# Building a minibinder along a strand of a Serratia OmpR/PhoB-type domain

An isoleucine sits midway along an exposed strand of our target, an OmpR/PhoB-type domain-containing protein from Serratia. Its greasy side chain and its backbone are both within a binder's reach, and small residues flank it along the strand.

The target sequence: MLMGIMKGEIYGFLIDEEILFDINKKRLIRFSDDTELRAVTISAVSLSVNLVRLLTLLLTSEKGVVVSKNDILNNVWEDNNLSSSSQRLWHAINELRRKLMAMGLSSDFISSVRDSGYFINNHKVTPLFYG

The starting design, a 94-residue minibinder: MEELKLLLIELFLEIFDVLSEDAEVELTFDDSGTFKIKFRNVSKEDIEKVIGIVSKLQKDIVKDNDDKFRPRIEFDFDGDDMEVEFRVEKDEDD

In silico complex, binder last:
Amino acid sequence: MLMGIMKGEIYGFLIDEEILFDINKKRLIRFSDDTELRAVTISAVSLSVNLVRLLTLLLTSEKGVVVSKNDILNNVWEDNNLSSSSQRLWHAINELRRKLMAMGLSSDFISSVRDSGYFINNHKVTPLFYG
Amino acid sequence: MEELKLLLIELFLEIFDVLSEDAEVELTFDDSGTFKIKFRNVSKEDIEKVIGIVSKLQKDIVKDNDDKFRPRIEFDFDGDDMEVEFRVEKDEDD
């Protein structure tokens, strides 16, 4: 459940003021400017529909609040087989971690709590809204 | 030069929009005038699309700039990864 989301449609999220998560385009884009190396880098990765849903759910949750496995499964996958879904969730989390690490985030940006769920570590996350 | 940077950013986004979901793309440019586009996890179909887009752009740059820019495009392959390097030399002695 996405309680606490501001009214209006969410466009995406800005993570650590560098990474744009664009929900409609299903992508992450990072902009970085290294004045020491005198270089500008722009990176992009695509996200599947399920990874967009997963990341959106985690980013809309309060910082440090664990999102339970059942809530994730219900929000991201409309599937009646919960036992096989634990493997599906594990794989989706790992794939999402890989995508986020390609953008320069650490592997623990998404942290797990054994037998409970997942949460986003303390990062600056700014929701972006239409209008 | 700023117009060329914008063109290359548009190229980067155009390429990214046609690639498979697993692809990762990175554009780097610095003050030497070198532009590098690095691709990871690309398929054969992805590679064909990139080559087509880059080749068309190379022709358009040469045509539109009266050979003032001498784009050089190099492809390096390493498994599922590909790197495209643009080396564009403009007349910097002005």

Every structure and outcome here is a computational prediction, and none comes from an assay.

That isoleucine is the target's Ile42. The binder lays its first strand alongside it, with Val25, Leu27 and Phe29 making backbone hydrogen bonds to the target's Ala44, Ile42 and Val40. The binder's first helix covers the same stretch with Ile9, Phe12 and Phe16, while its Asp17 forms a salt bridge to the target's Arg27.

Each variant is built on the best design so far, which I'll call the template, and is compared with it. Mutations are always in the binder.

## The first helix and the pairing strand

The variant with phenylalanine 16 to asparagine and leucine 27 to phenylalanine, modelled in complex with the target, is seemingly a far weaker binder. In the template, Phe16 rests against the target's Arg27, Ala44, Val45 and Ser46, and Leu27 pairs with Ile42. The variant has no reliable docked position. Losing a broad ring from the helix could be responsible, as could crowding the strand with a new one.

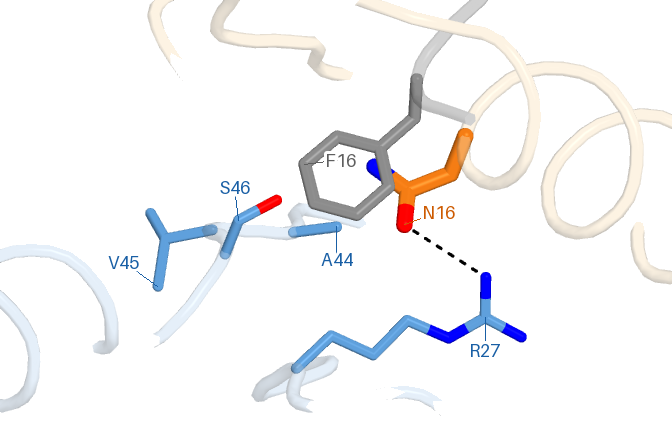
Phenylalanine 16 to asparagine beside Arg27, Ala44, Val45 and Ser46, with the old side chain gray, the new one orange and the target's residues blue. Here and below, any dashes link polar atoms that lie close in one sampled model; the description keeps to bonds found in a majority of the models.

Against the template, leucine 27 to histidine with aspartate 30 to tryptophan loses heavily on predicted affinity. The binder's Asp30 lay against the target's Ala39, so both mutations fall on the pairing strand, and again the model cannot place the binder with confidence. A polar ring may suit the neighbourhood of Ile42 poorly, but the bulky tryptophan is also a suspect.

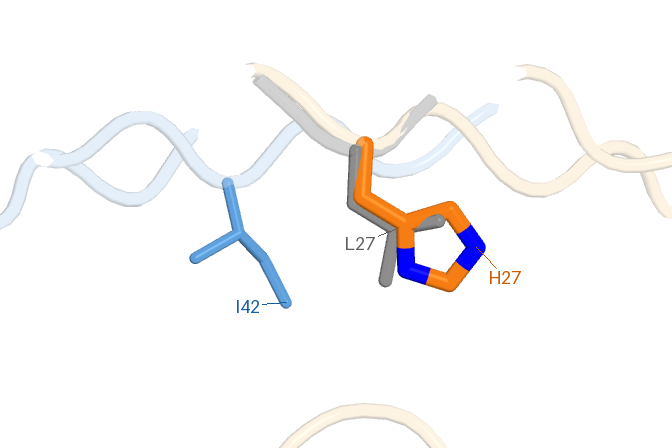
Leucine 27 to histidine, with the target's Ile42.

Alanine 23 to glutamate plus glutamate 24 to aspartate, versus the template: predicted to be much weaker. The binder's Ala23 only grazed the target's Ala44, Val45 and Ser46, while Glu24 leaned on Val45 and formed a salt bridge to Arg98. No convincing complex emerges. Aspartate is shorter and less comfortable in a strand, and the new glutamate adds charge in close quarters, so either may contribute.

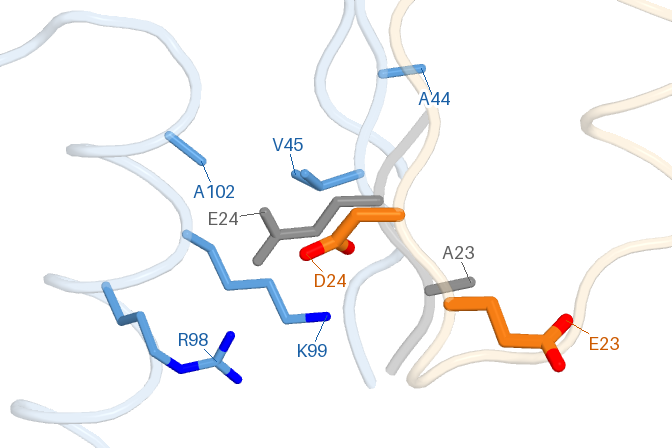
Glutamate 24 to aspartate and alanine 23 to glutamate, near the target's Ala44, Val45, Arg98, Lys99 and Ala102.

## The strand's end and the loops

I'd call phenylalanine 29 to valine with asparagine 41 to tyrosine neutral for predicted binding. The binder's Val29 keeps the hydrogen bond to the target's Val40, which needs only backbone atoms. Its Tyr41, like the asparagine before it, just brushes the target's Arg98. The template stays.

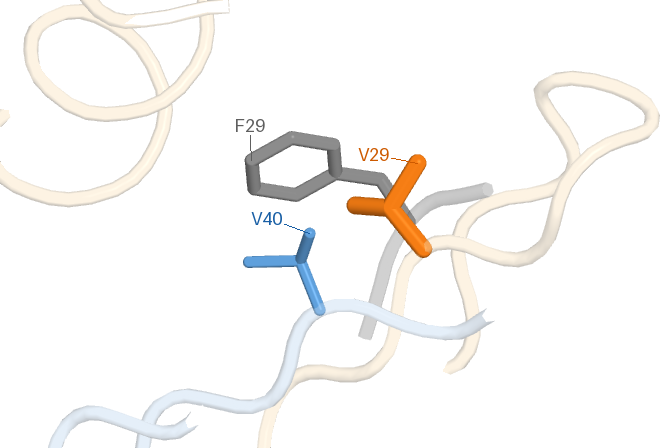
Phenylalanine 29 to valine, with the target's Val40.

The variant with aspartate 31 to serine and asparagine 41 to histidine seems no different as a binder in the model. The binder's Asp31 lay against the target's Arg38 and formed a salt bridge with it, whereas serine hardly reaches it. His41 remains marginal to the target's Arg98. The salt bridge looks dispensable, perhaps because water competes well for charges at an interface's rim.

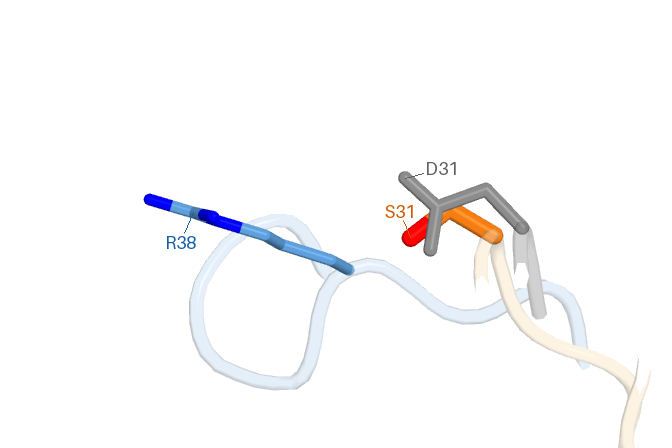
Aspartate 31 to serine, with the target's Arg38.

## Side chains flanking the paired backbones

Against the template, leucine 13 to phenylalanine wins on predicted affinity. Leucine on this turn of the helix scarcely reached the target's Arg27 and Ile29, and the ring settles against both. Arginine offers a flat head and a hydrocarbon stem, so together with isoleucine it plausibly makes a good seat for an aromatic group. Phe13 joins the template.

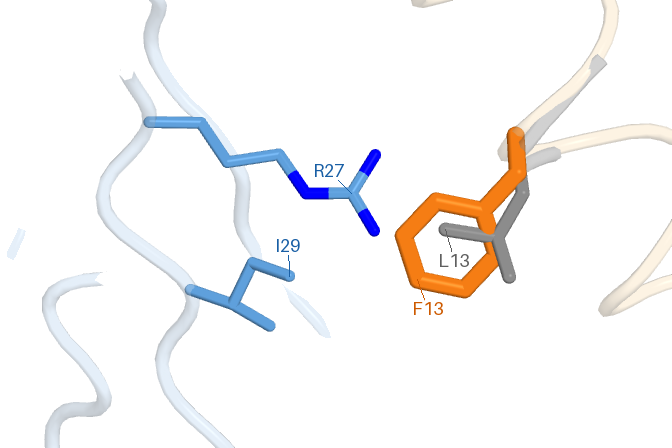
Leucine 13 to phenylalanine, with the target's Arg27 and Ile29.

Glutamate 24 to isoleucine plus phenylalanine 29 to methionine, versus the template: stronger in the prediction. The binder's Ile24 keeps the contact with the target's Val45 and adds Ala102. Met29 preserves the backbone bond to Val40, though the ring's packing there goes, as does that of the binder's Leu27 on Ile42. A strand-loving, nonpolar residue between valine and alanine is an appealing explanation, but neither mutation is tested alone. Both carry forward.

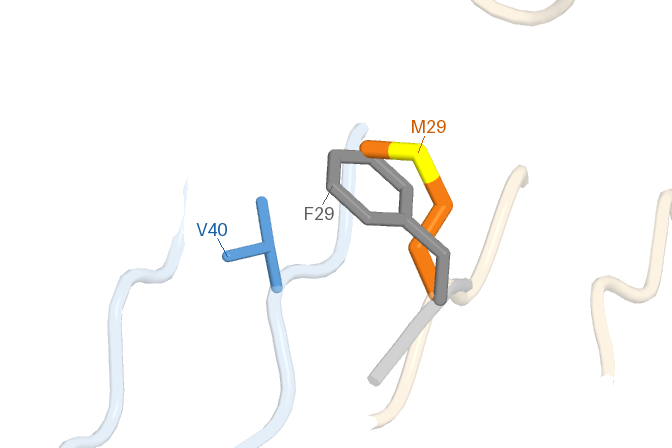
Phenylalanine 29 to methionine, with the target's Val40.

I'd call glutamate 26 to methionine with methionine 29 to alanine a loser for predicted binding. The binder's Met26 still lies on the target's Thr41 and Ser43 but cannot keep glutamate's hydrogen bond to that serine. Ala29 retains its backbone pairing with very little side chain. The binder's Glu21 also loses a backbone bond to the target's Lys99, and new contacts, including a salt bridge from the binder's Lys5 to the target's Asp33, evidently fail to compensate.

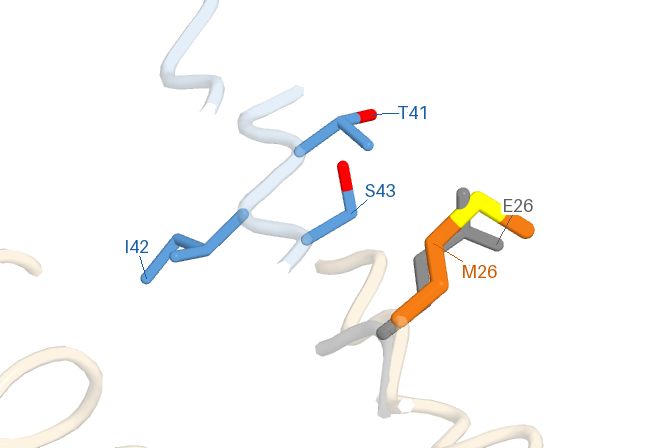
Glutamate 26 to methionine, with the target's Thr41, Ile42 and Ser43.

## The supporting fold and the middle of the strand

The serine 55 to lysine variant, modelled with the target, is seemingly unchanged as a binder. This position on the binder's second helix makes no lasting target contact with either residue, which fits the result.

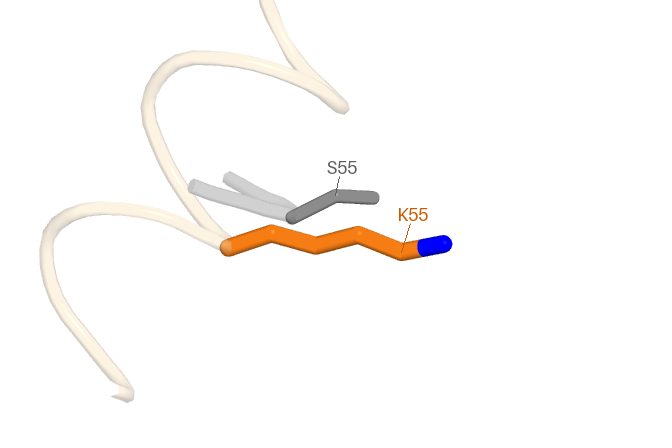
Serine 55 to lysine, with no target residue near enough to draw.

Against the template, leucine 27 to tyrosine with aspartate 31 to glycine loses badly on predicted affinity. The binder's Tyr27 keeps its backbone bond and now presses on the target's Ile42, and Gly31 gains a backbone bond to Arg38. Meanwhile the binder's Phe12 slips off the target's Ser43. The new contacts do not explain the loss, though tyrosine might crowd the helix or glycine loosen the loop.

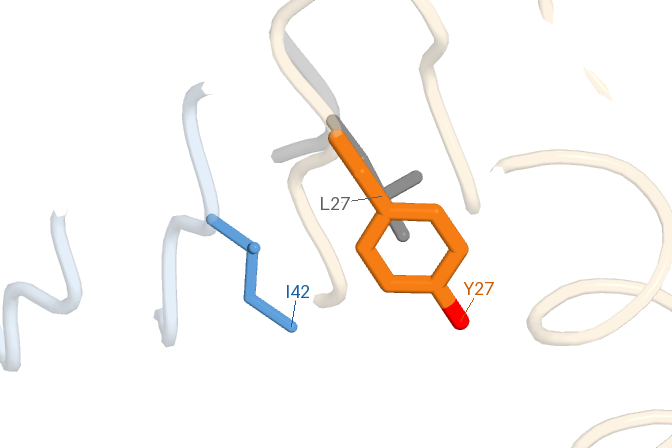
Leucine 27 to tyrosine, with the target's Ile42.

Leucine 27 to alanine plus arginine 40 to glutamate, versus the template: predicted weaker. The backbone bond to the target's Ile42 survives, and the binder's position 40 loses its faint touch on Ala102. The binder's Glu26 also drops its hydrogen bond to the target's Ser43, while its Lys5 meets Val40. Larger, smaller and more polar replacements for Leu27 have now all fared poorly, suggesting that leucine fits this space, though each came with a second mutation.

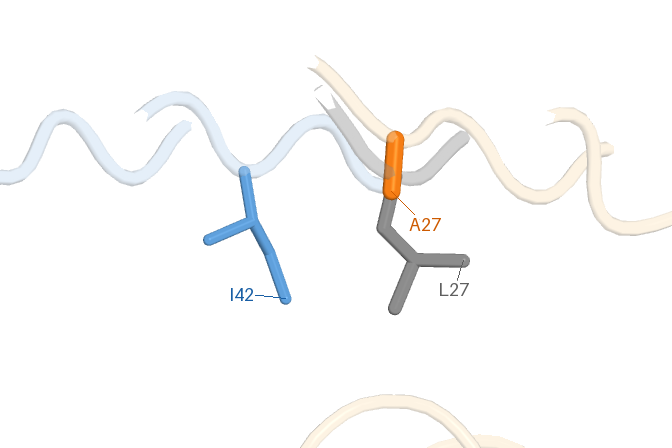
Leucine 27 to alanine, with the target's Ile42.

I'd call proline 71 to leucine with aspartate 81 to asparagine a winner for predicted binding. These positions, on the binder's third and fourth strands, have no persistent target contact before or after, so contacts cannot explain the gain. Replacing proline restores a backbone hydrogen-bond donor and might steady the sheet, but that is a guess. Both mutations enter the template.

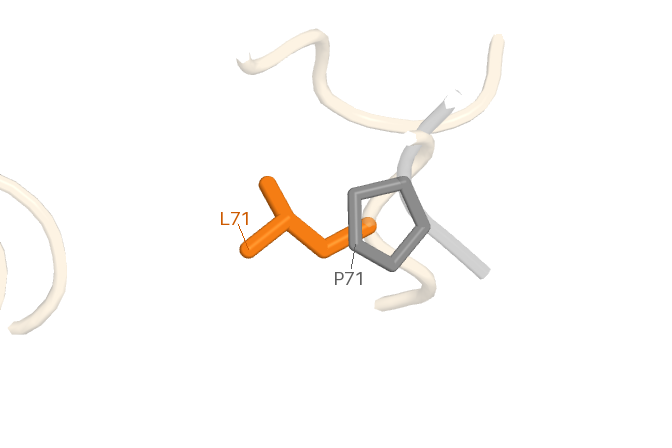
Proline 71 to leucine, with no target residue close enough to show.

The leucine 57 to isoleucine variant appears to bind about as well as the template in the model. It swaps similar side chains on the binder's second helix, and neither engages the target.

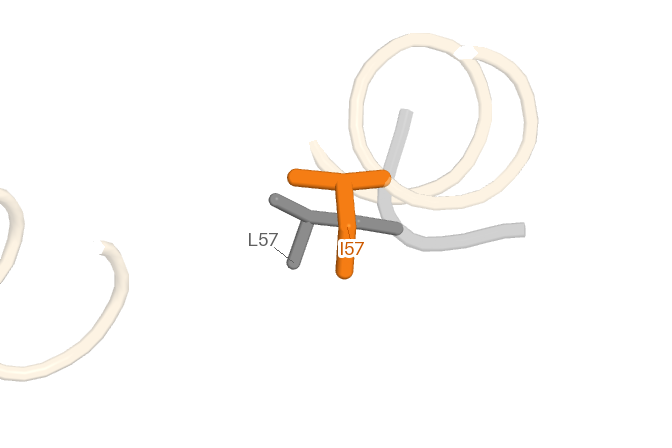
Leucine 57 to isoleucine, with no target residue within drawing range.

## The helix face over the target's strand

Against the template, isoleucine 9 to threonine with aspartate 30 to tyrosine ties on predicted affinity. The binder's Thr9 largely lets go of the target's Ile42, and Tyr30 rests on Ala39 as aspartate did. Both positions may be tolerant, or a small loss and gain may cancel.

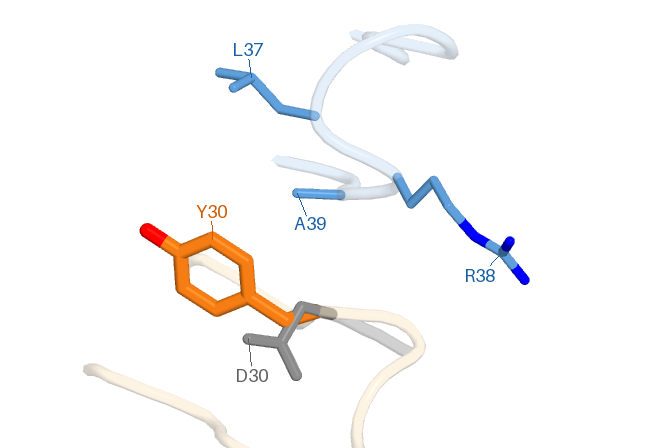
Aspartate 30 to tyrosine, with the target's Leu37, Arg38 and Ala39.

Phenylalanine 12 to leucine, versus the template: equivalent in the prediction. The ring spanned the target's Ile42, Ser43 and Ala44, while leucine holds only Ile42. The binder's Phe13 now reaches Ile42 and its Val25 packs against Ala44, which may make up the difference. The template keeps Phe12.

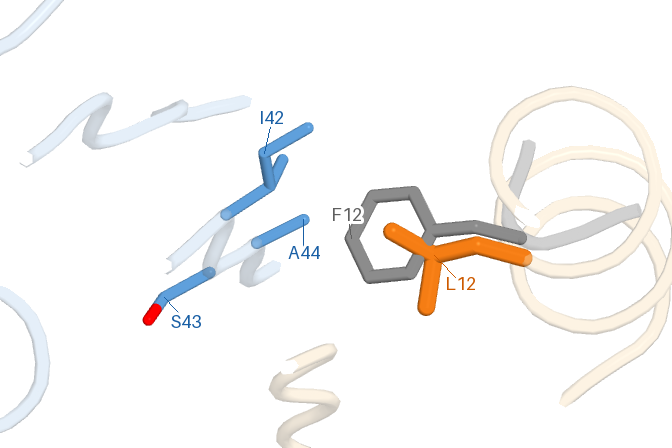
Phenylalanine 12 to leucine, with the target's Ile42, Ser43 and Ala44.

I'd call phenylalanine 16 to tyrosine a heavy loser for predicted binding. The ring still meets the target's Arg27, Ala44 and Val45, and tyrosine hydrogen-bonds to Ser46. The binder's Thr28 gains a bond to the target's Thr41 too. However, the binder's Phe13 and Asp17 both lose their hold on Arg27. Making room for the hydroxyl seems to disturb more than the new bonds repay.

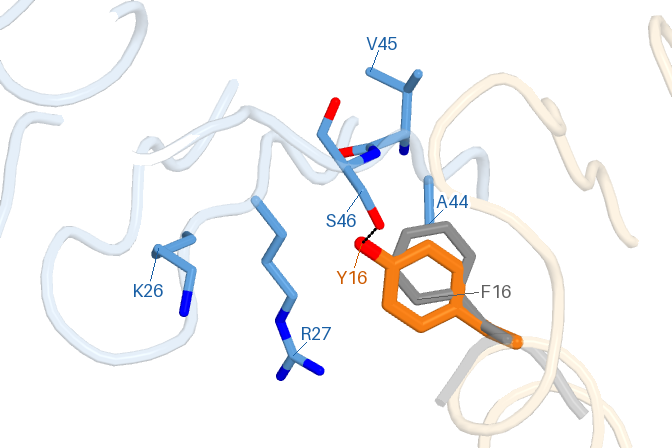
Phenylalanine 16 to tyrosine, with the target's Lys26, Arg27, Ala44, Val45 and Ser46.

The variant with isoleucine 9 to threonine and phenylalanine 16 to leucine is, as modelled, a weaker binder. The binder's Leu16 keeps the target's Arg27 and Ala44 but falls short of Val45 and Ser46, and Thr9 again skims Ile42. The binder's Met29 comes off the target's Val40, while the Thr28 bond to Thr41 reappears. Since Thr9 featured in an earlier tie, I suspect the smaller residue at 16, without being able to isolate it.

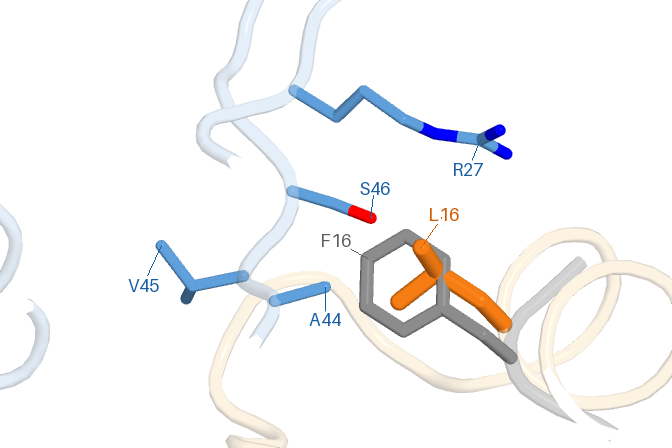
Phenylalanine 16 to leucine, with the target's Arg27, Ala44, Val45 and Ser46.

Against the template, phenylalanine 12 to alanine loses by a wide margin on predicted affinity. Alanine makes no sustained contact with the target. The binder's Ile9 leaves the target's Ile42 and its Glu26 loses the Ser43 bond, although its Phe13 and Val25 close in on Ala44. Given that leucine is tolerated, position 12 appears to need enough nonpolar bulk to reach Ile42.

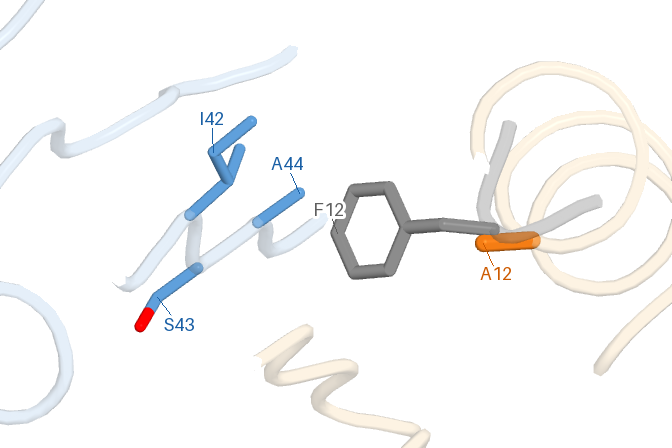
Phenylalanine 12 to alanine, with the target's Ile42, Ser43 and Ala44.

Phenylalanine 16 to aspartate, versus the template: predicted to be far weaker. Aspartate forms a salt bridge with the target's Arg27 but abandons Ala44, Val45 and Ser46, and the binder's Ile9 loses Ile42. Another new salt bridge, from the binder's Asp22 to the target's Arg98, does not rescue it. Charge pairing seems a poor substitute for the ring's broad coverage.

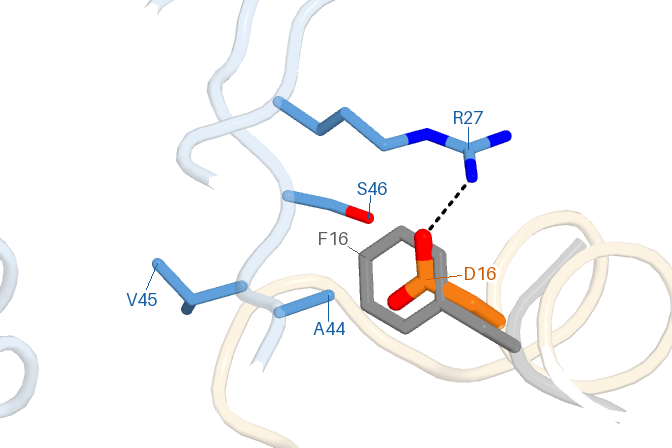
Phenylalanine 16 to aspartate, with the target's Arg27, Ala44, Val45 and Ser46.

## The whole interface

The best design carries leucine 13 to phenylalanine, glutamate 24 to isoleucine, phenylalanine 29 to methionine, proline 71 to leucine and aspartate 81 to asparagine. It is predicted to bind far better than the starting design, with a confidently modelled interface.

Its sequence: MEELKLLLIELFFEIFDVLSEDAIVELTMDDSGTFKIKFRNVSKEDIEKVIGIVSKLQKDIVKDNDDKFRLRIEFDFDGDNMEVEFRVEKDEDD

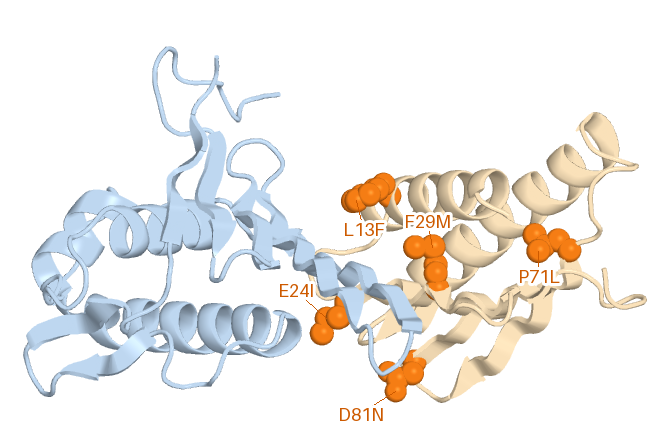
The final complex, with the target pale blue, the binder pale orange and the side chains that differ from the start as orange spheres.

For this target, the predictions favor a binder strand paired with the backbone of the target's Val40, Ile42 and Ala44, topped by a nonpolar helix face. On that helix, they favor phenylalanine at 16, spanning the target's Arg27 and Ala44 through Ser46, and phenylalanine at 13 against Arg27, where the binder's Asp17 keeps its salt bridge. Position 12 needs phenylalanine or leucine to reach the target's Ile42.

On the binder's strand, the evidence comes from paired mutations and is softer. It favors isoleucine at 24 against the target's Val45 and Ala102, glutamate at 26 bonded to Ser43, leucine at 27, and a medium or large nonpolar residue at 29. Binder positions 31 and 41 look more forgiving.

The predictions argue against shrinking position 12 to alanine, putting a smaller, charged or hydroxyl-bearing residue at 16, and replacing Leu27 with a ring or alanine. They also caution against buying a new hydrogen bond or salt bridge at the cost of the packing around the target's Arg27 and Ile42.